User: Which surface of the target does this binder cover? The target is tRNA 2-thiouridine synthesizing protein A from Rhodobacterales, and the design is a 94-residue minibinder.

Target: MTAGAEIDARGLLCPLPVLRLRKALLSLSPGARAVLIATDPAAIIDVPHFCAEAGHRLLGMQDRPDGARAYTVQRGPDPSPDIQTDMTP

Starting design: SLRRFEEAFINFMFILANHYGVGSPRTERRLTRFLKKKFKEFKKASKKEREKLIDKIAEDFEREFSYLSEEFREIARRLIRALMKRFGRMLEQQ

Folding the sequences together gives this model.
Amino acid sequence: MTAGAEIDARGLLCPLPVLRLRKALLSLSPGARAVLIATDPAAIIDVPHFCAEAGHRLLGMQDRPDGARAYTVQRGPDPSPDIQTDMTP
Amino acid sequence: SLRRFEEAFINFMFILANHYGVGSPRTERRLTRFLKKKFKEFKKASKKEREKLIDKIAEDFEREFSYLSEEFREIARRLIRALMKRFGRMLEQQ
Repeated sequence: MTAGAEIDARGLLCPLPVLRLRKALLSLSPGARAVLIATDPAAIIDVPHFCAEAGHRLLGMQDRPDGARAYTVQRGPDPSPDIQTDMTP
Repeated sequence: SLRRFEEAFINFMFILANHYGVGSPRTERRLTRFLKKKFKEFKKASKKEREKLIDKIAEDFEREFSYLSEEFREIARRLIRALMKRFGRMLEQQ
């Protein structure tokens, strides 16, 4: 099981929750999971949007007793290997 | 890539449906069929037509999935609008 990260973004508004998630995911290996905890009403839209753009996978959403929502995201693979084939003589 | 975005879009609708307790293999098949049809239509449309098409897609979603909970449908319509707008921008960049 790959070590994950938890990002507390409660009280933060767009674009801060997703920026924090992006930073955390860049520090993780492909396949590792991060949990974003956000109260921003836009996050239910912004998190899927970010995952679609960056190639990550949203695994689920869970409501918390404190009114926040936890988004579990799995870091996607690194960029296409096309770059490797173009650079190798 | 456009294909990866389309697949992620469909997956997000599944996650949302499951969260609101309306997820099922049948619902997932219907959502997939609906969205793939709309992606195809959206790709064929001009930039100007896409603005109008986003509203129509949200209306079509409401009619086709009216048997599902209002709570799910409300959020799903917002997600559809946001992600179709992004899809349009990606198509313009090709």

Advisor: It covers a target helix, from Ile44 to Glu53, and the neighboring strand around Leu58 to Met61. Binder helix 1 lies across both, while helix 4 rests on the target helix. All structures and binding outcomes here are computed, not measured.

User: In the first round, is L16E, I75V, L83R and R89K a gain or a loss for binding?

Advisor: A large predicted loss, with no reliable pose. Binder Leu16 on helix 1 grazes target Ile44 and Met61; on helix 4, Ile75 meets Ile44, Leu83 meets His49, and Arg89 skims His49. New charges at nonpolar contacts may be responsible, but no mutation is isolated.

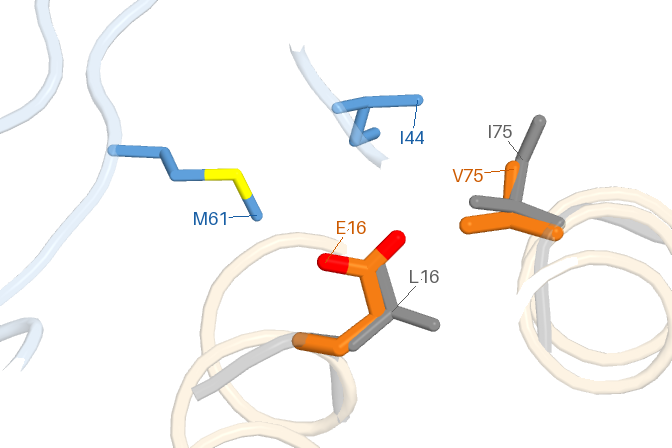
L16E and I75V overlaid on the earlier pose near target Ile44 and Met61, with old side chains gray, new ones orange and target residues blue. Only one of the repeated predictions is pictured each time, with dashes for its possible hydrogen bonds; the text follows the consensus of the predictions, so the two can differ.

User: Do R4M, F5N, F12L and I15K make a better or a worse binder?

Advisor: A far worse one in the prediction, which finds no dependable placement. On helix 1, Arg4 has no lasting contact, but Phe5 touches target Ala52, Phe12 sits among Pro48, Cys51, Ala52 and Leu58, and Ile15 lines the strand. The combination probably strips away much of this hydrophobic face.

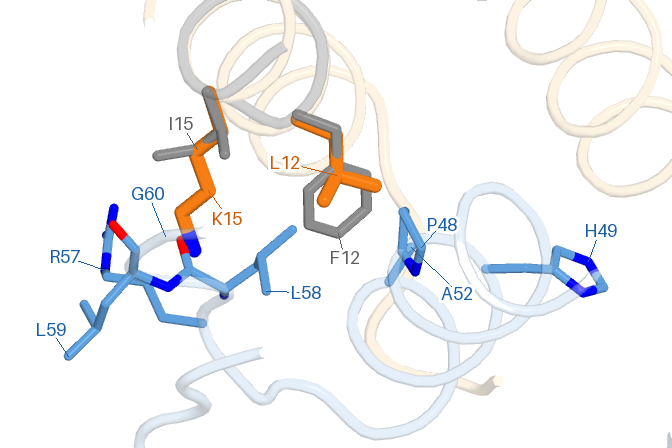
F12L and I15K overlaid on the earlier pose near target Pro48, Ala52 and Leu58.

User: Tell me what I15A alone does to affinity.

Advisor: It sharply lowers predicted affinity, leaving the pose uncertain. Binder Ile15 lies along target Leu58, Leu59, Gly60 and Met61, and alanine's methyl group is probably too small to cover that stretch.

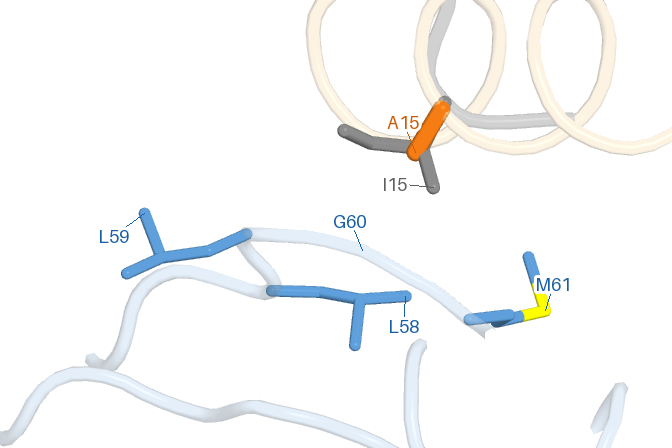
I15A beside target Leu58 through Met61.

User: Would N11E, I15F, H19Y and R86M bind better or worse than the running best?

Advisor: Far worse, as modelled, with no settled pose. Binder Asn11 and His19 hydrogen-bond to the backbone of target Leu58 and Met61 respectively, Ile15 packs between them, and Arg86 forms a salt bridge with target Glu53. Methionine cannot keep that bridge and phenylalanine may crowd the strand, but the effects cannot be separated.

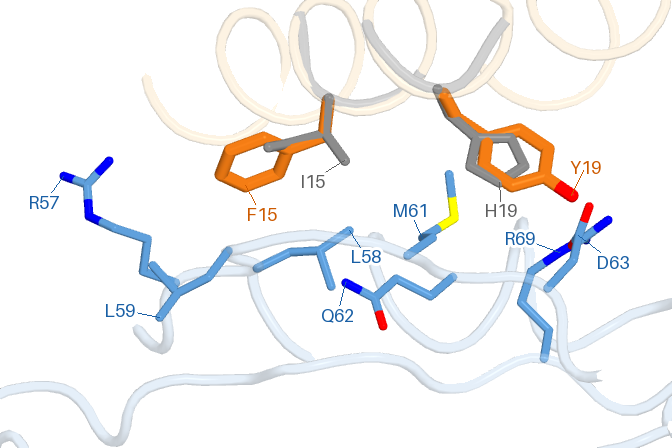
I15F and H19Y overlaid on the earlier pose near target Leu58, Met61 and Asp63.

User: Can I order H19Y alone without worrying about losing binding?

Advisor: Yes, binding is predicted to improve. Binder Tyr19 gives up histidine's backbone bond to target Met61 but still packs there, reaches Ile44, and hydrogen-bonds to Asp63 and Arg69. The longer, hydroxyl-tipped side chain seems to suit a site where nonpolar surface borders charged groups. H19Y joins the running best.

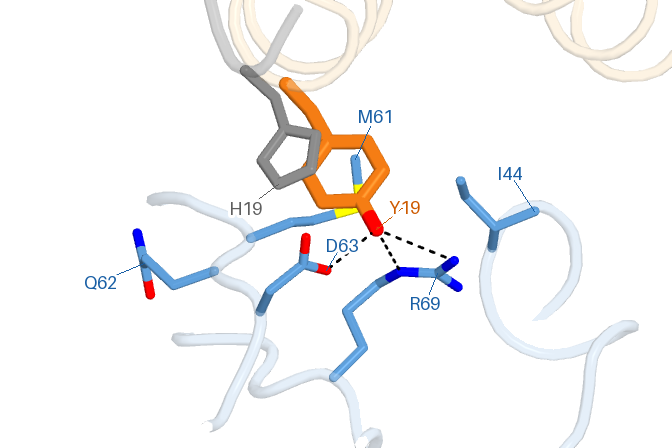
H19Y among target Ile44, Met61, Asp63 and Arg69.

User: What is the net effect of adding N18R?

Advisor: Essentially none is predicted. Neither side chain at this helix 1 position holds a contact with the target, and the running best keeps Asn18.

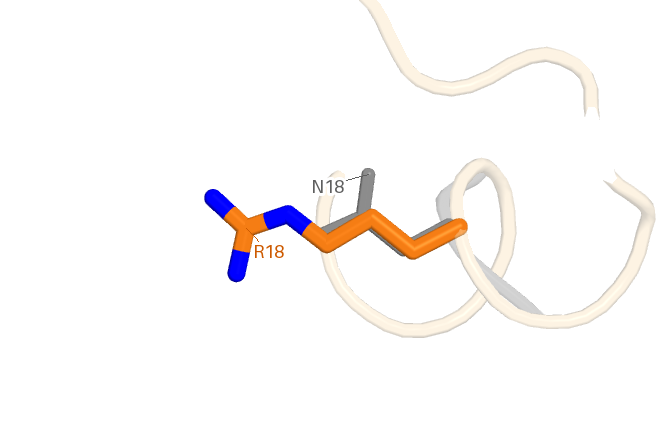
N18R, with no target residue near enough to draw.

User: Is L2K, F5L, N11D and F12M a gain or a loss?

Advisor: A predicted loss. Binder position 2 stays free, and Leu5 still touches target Ala52. Asp11 trades the backbone bond to target Leu58 for a salt bridge with Arg57, while Met12 keeps the helix contacts but loses Leu58. A looser hold on the strand may be the cost.

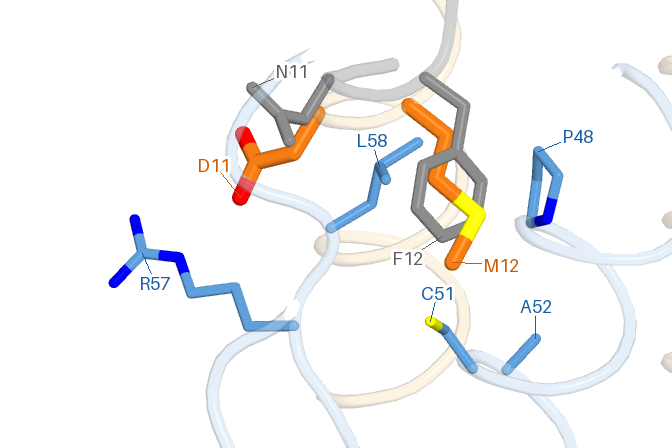
F12M and N11D near target Pro48, Ala52, Arg57 and Leu58.

User: Do S1M, R4M and N11E make the binder better or worse?

Advisor: Much worse by prediction, without a trustworthy pose. Binder Ser1 and Arg4 only brush the target's tail around Met87, whereas Asn11 bonds to the Leu58 backbone. Glutamate lacks asparagine's hydrogen-bond donor, which may matter, though this round does not isolate it.

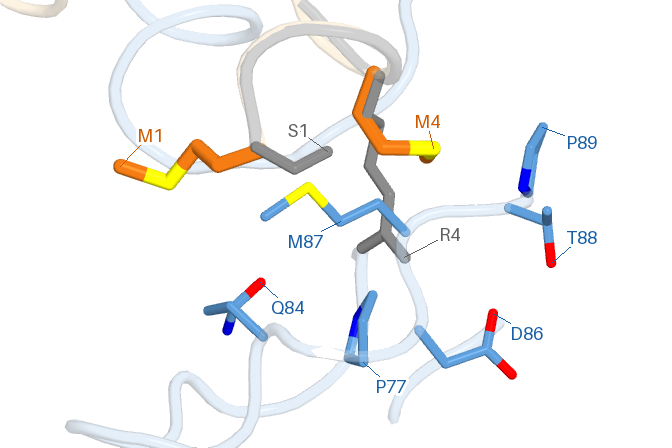
R4M and S1M overlaid on the earlier pose near target Pro77, Asp86 and Met87.

User: What do E7V, N11E, L79R and L83F do to affinity?

Advisor: They lower computed affinity, and the binder sits differently. Its position 7 stays out of contact, and Glu11 loses the bond to target Leu58. On helix 4, Arg79 leaves target Ile45 and Pro48 for a salt bridge with Asp40, and Phe83 leaves His49 to graze Pro15. A charge in place of nonpolar Leu79 may encourage the move.

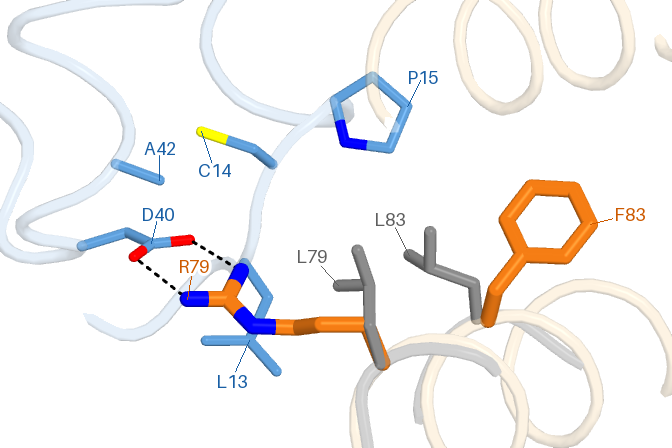
L79R and L83F near target Pro15 and Asp40, with the old binder overlaid on the new pose.

User: Would F12T bind better or worse than the running best?

Advisor: Far worse, the prediction says, and no clear pose emerges. Binder Phe12 spans target Pro48, Cys51, Ala52 and Leu58, so the small, more polar threonine probably leaves a gap in this design.

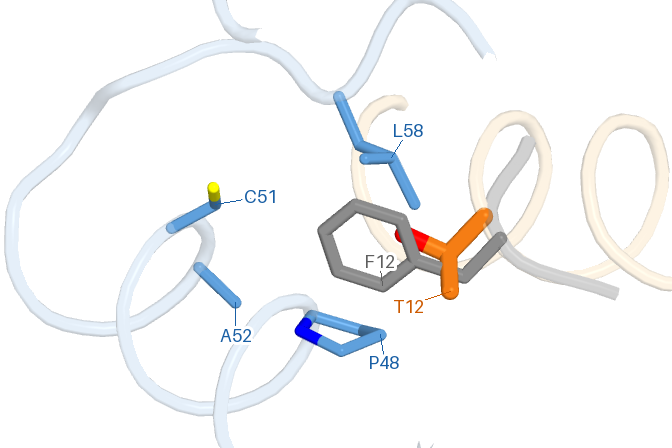
F12T beside target Pro48, Cys51, Ala52 and Leu58.

User: Can I order F12T with N18R and L83F without losing binding?

Advisor: Yes, binding is expected to improve greatly, and all three enter the running best. Binder Thr12 touches only target Pro48, and Arg18 stays free. Phe83 covers Pro48, His49 and Ala52, where leucine reaches only His49. Elsewhere, binder Ala8 gains target Ala52, Asn11 bonds to Arg57, and Tyr19 adds Gln62.

Plausibly, the ring arriving from helix 4 fills space vacated on helix 1. That would explain why a mutation that is harmful alone can belong to a better combination.

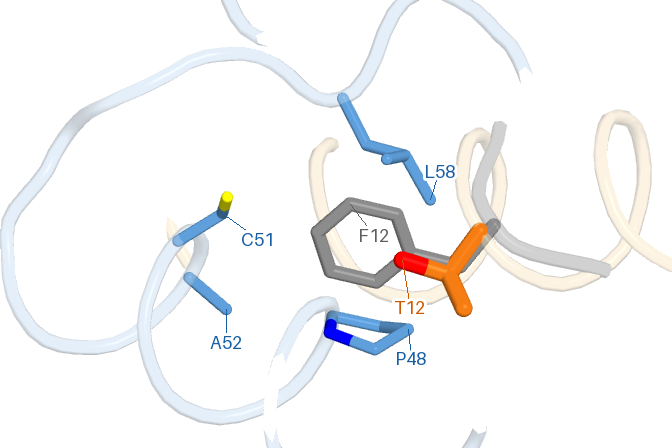
F12T in the combined variant, with target Pro48, Cys51, Ala52 and Leu58.

User: What is the net effect of N11H, Y20L, R33K and R86K?

Advisor: A net gain in predicted binding, so all four are carried forward. Binder His11 keeps the hydrogen bonds to target Arg57 and Leu58 and adds packing against Arg57. Leu20 drops tyrosine's contact with target Ile44, position 33 on helix 2 stays unengaged, and Lys86 preserves the His49 contact and Glu53 salt bridge. The histidine ring may help, but its share is unknown.

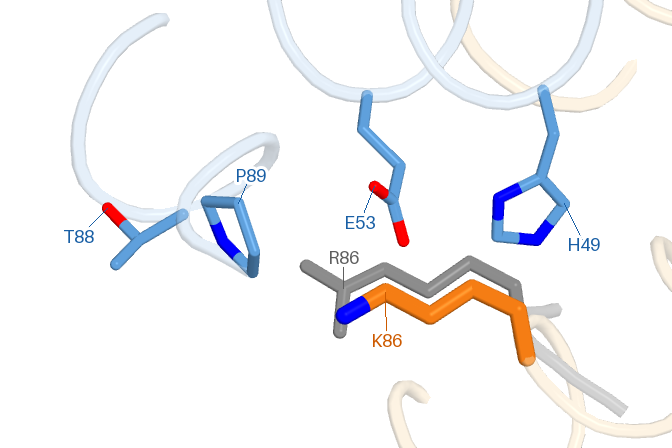
R86K beside target His49 and Glu53.

User: Is Y19Q, I75V and F83E a gain or a loss?

Advisor: A heavy predicted loss, with no convincing placement. The binder loses Tyr19's ring along target Met61 to Asp63 and Arg69, and Phe83's ring over Pro48, His49 and Ala52, while the side chain facing Ile44 shortens. Flexible polar groups probably replace this packing poorly.

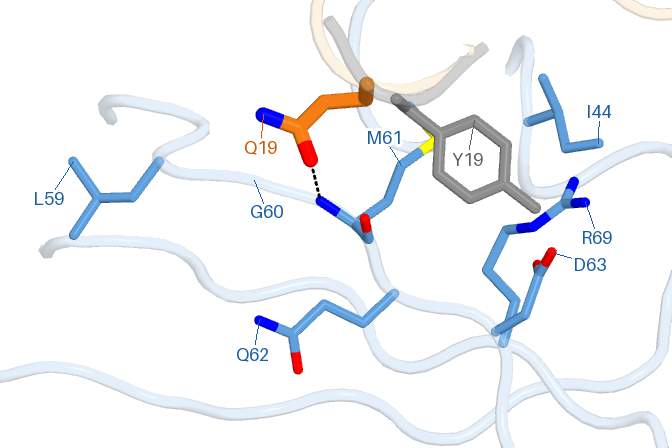
Y19Q near target Met61, Gln62, Asp63 and Arg69.

User: Do I15L, F83Q, K86R and M90L give a better or a worse binder?

Advisor: A much worse one as computed, with its pose unresolved. Binder Met90 has no steady partner, and Arg86 pairs with target Glu53 in earlier designs. Suspicion therefore falls on reshaping Ile15 against the target strand or removing Phe83's ring from the target helix.

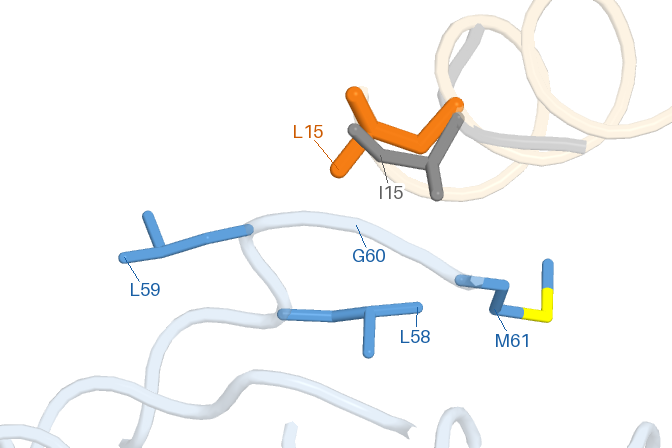
I15L overlaid on the earlier pose beside target Leu58 through Met61.

User: Tell me what L16E alone does to affinity.

Advisor: It lowers modelled affinity steeply, and no firm pose remains. In the running best, Leu16 nestles against target Ile44 and Met61. Glutamate would likely have to shed water there without a compensating partner in those nonpolar side chains.

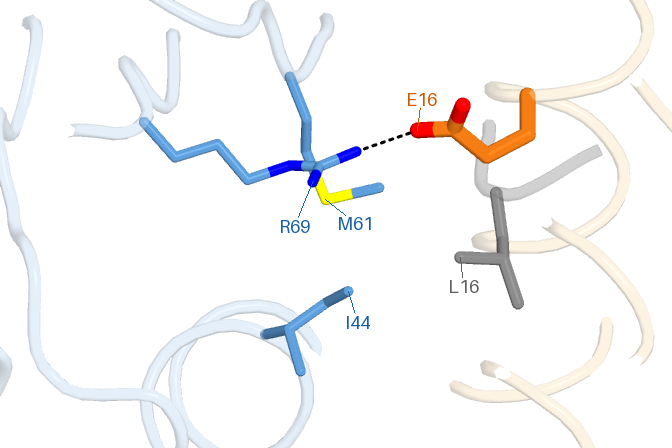
L16E near target Ile44, Met61 and Arg69.

User: Would S1G, A8K and Y19H bind better or worse than the running best?

Advisor: Far worse in the prediction, which cannot place it reliably. Binder Ser1 touches target Asp86, Ala8 sits against Ala52, and Tyr19 bonds to Asp63 and Arg69. Histidine reverses an earlier gain and lysine may be too bulky at position 8, though neither is isolated here.

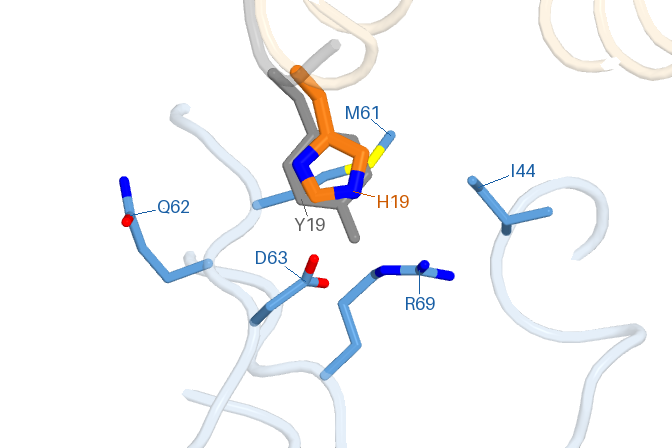
Y19H beside target Met61, Asp63 and Arg69.

User: Can I order S1R, R4Q, F5Y and F83L without risking binding?

Advisor: No, predicted binding drops a long way. Binder Arg1 leaves target Asp86 and merely skims Ile83, position 4 remains free, and Tyr5 keeps Ala52. Binder Leu83 holds His49 but loses Pro48 and Ala52; Ile15 also loses target Met61, although Tyr19 gains Ile44. With no ring at either 12 or 83, the target helix is probably poorly covered.

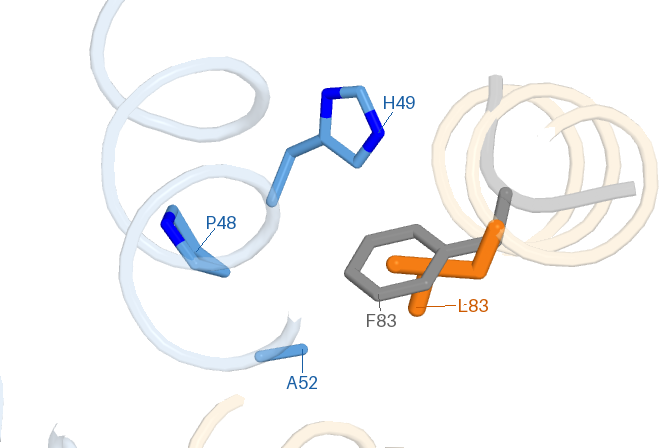
F83L beside target Pro48, His49 and Ala52.

User: What is the net effect of A8V?

Advisor: A large net loss in computed binding. Binder Val8 still touches target Ala52, while Lys86 loses its packing against His49. The branched side chain may wedge the surfaces apart, but the contacts alone do not explain so large a drop.

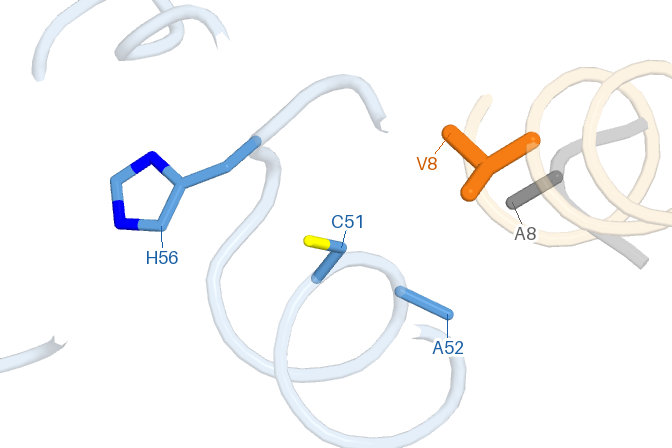
A8V near target Cys51, Ala52 and His56.

User: Which design is best overall?

Advisor: The one from round twelve, carrying N11H, F12T, N18R, H19Y, Y20L, R33K, L83F and R86K. It is predicted to bind far better than the start, with a confidently modelled interface.

Final design: SLRRFEEAFIHTMFILARYLGVGSPRTERRLTKFLKKKFKEFKKASKKEREKLIDKIAEDFEREFSYLSEEFREIARRLIRAFMKKFGRMLEQQ

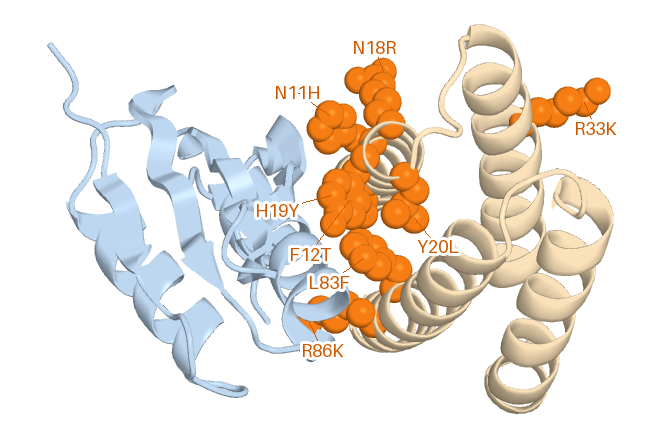
The final complex, with the target pale blue, the binder pale orange and side chains that differ from the start as orange spheres.

User: What does this target want from a binder?

Advisor: Along the target strand, the predictions favor histidine or asparagine at binder position 11 to bond with the Leu58 backbone, isoleucine at 15 against Leu58 to Met61, and tyrosine at 19 to reach Asp63 and Arg69. Nonpolar Leu16 suits the patch between target Ile44 and Met61.

Over target Pro48 and Ala52, they favor an aromatic ring, best supplied here by binder Phe83 alongside a small Thr12, with alanine at 8. The best design also keeps Ile75 and Leu79 against target Ile44 and Ile45, and a positive charge at 86 for Glu53, although none of these is tested alone.

The predictions disfavor shrinking position 15, placing a negative charge at 16, enlarging 8, and removing the ring from the target helix without supplying another.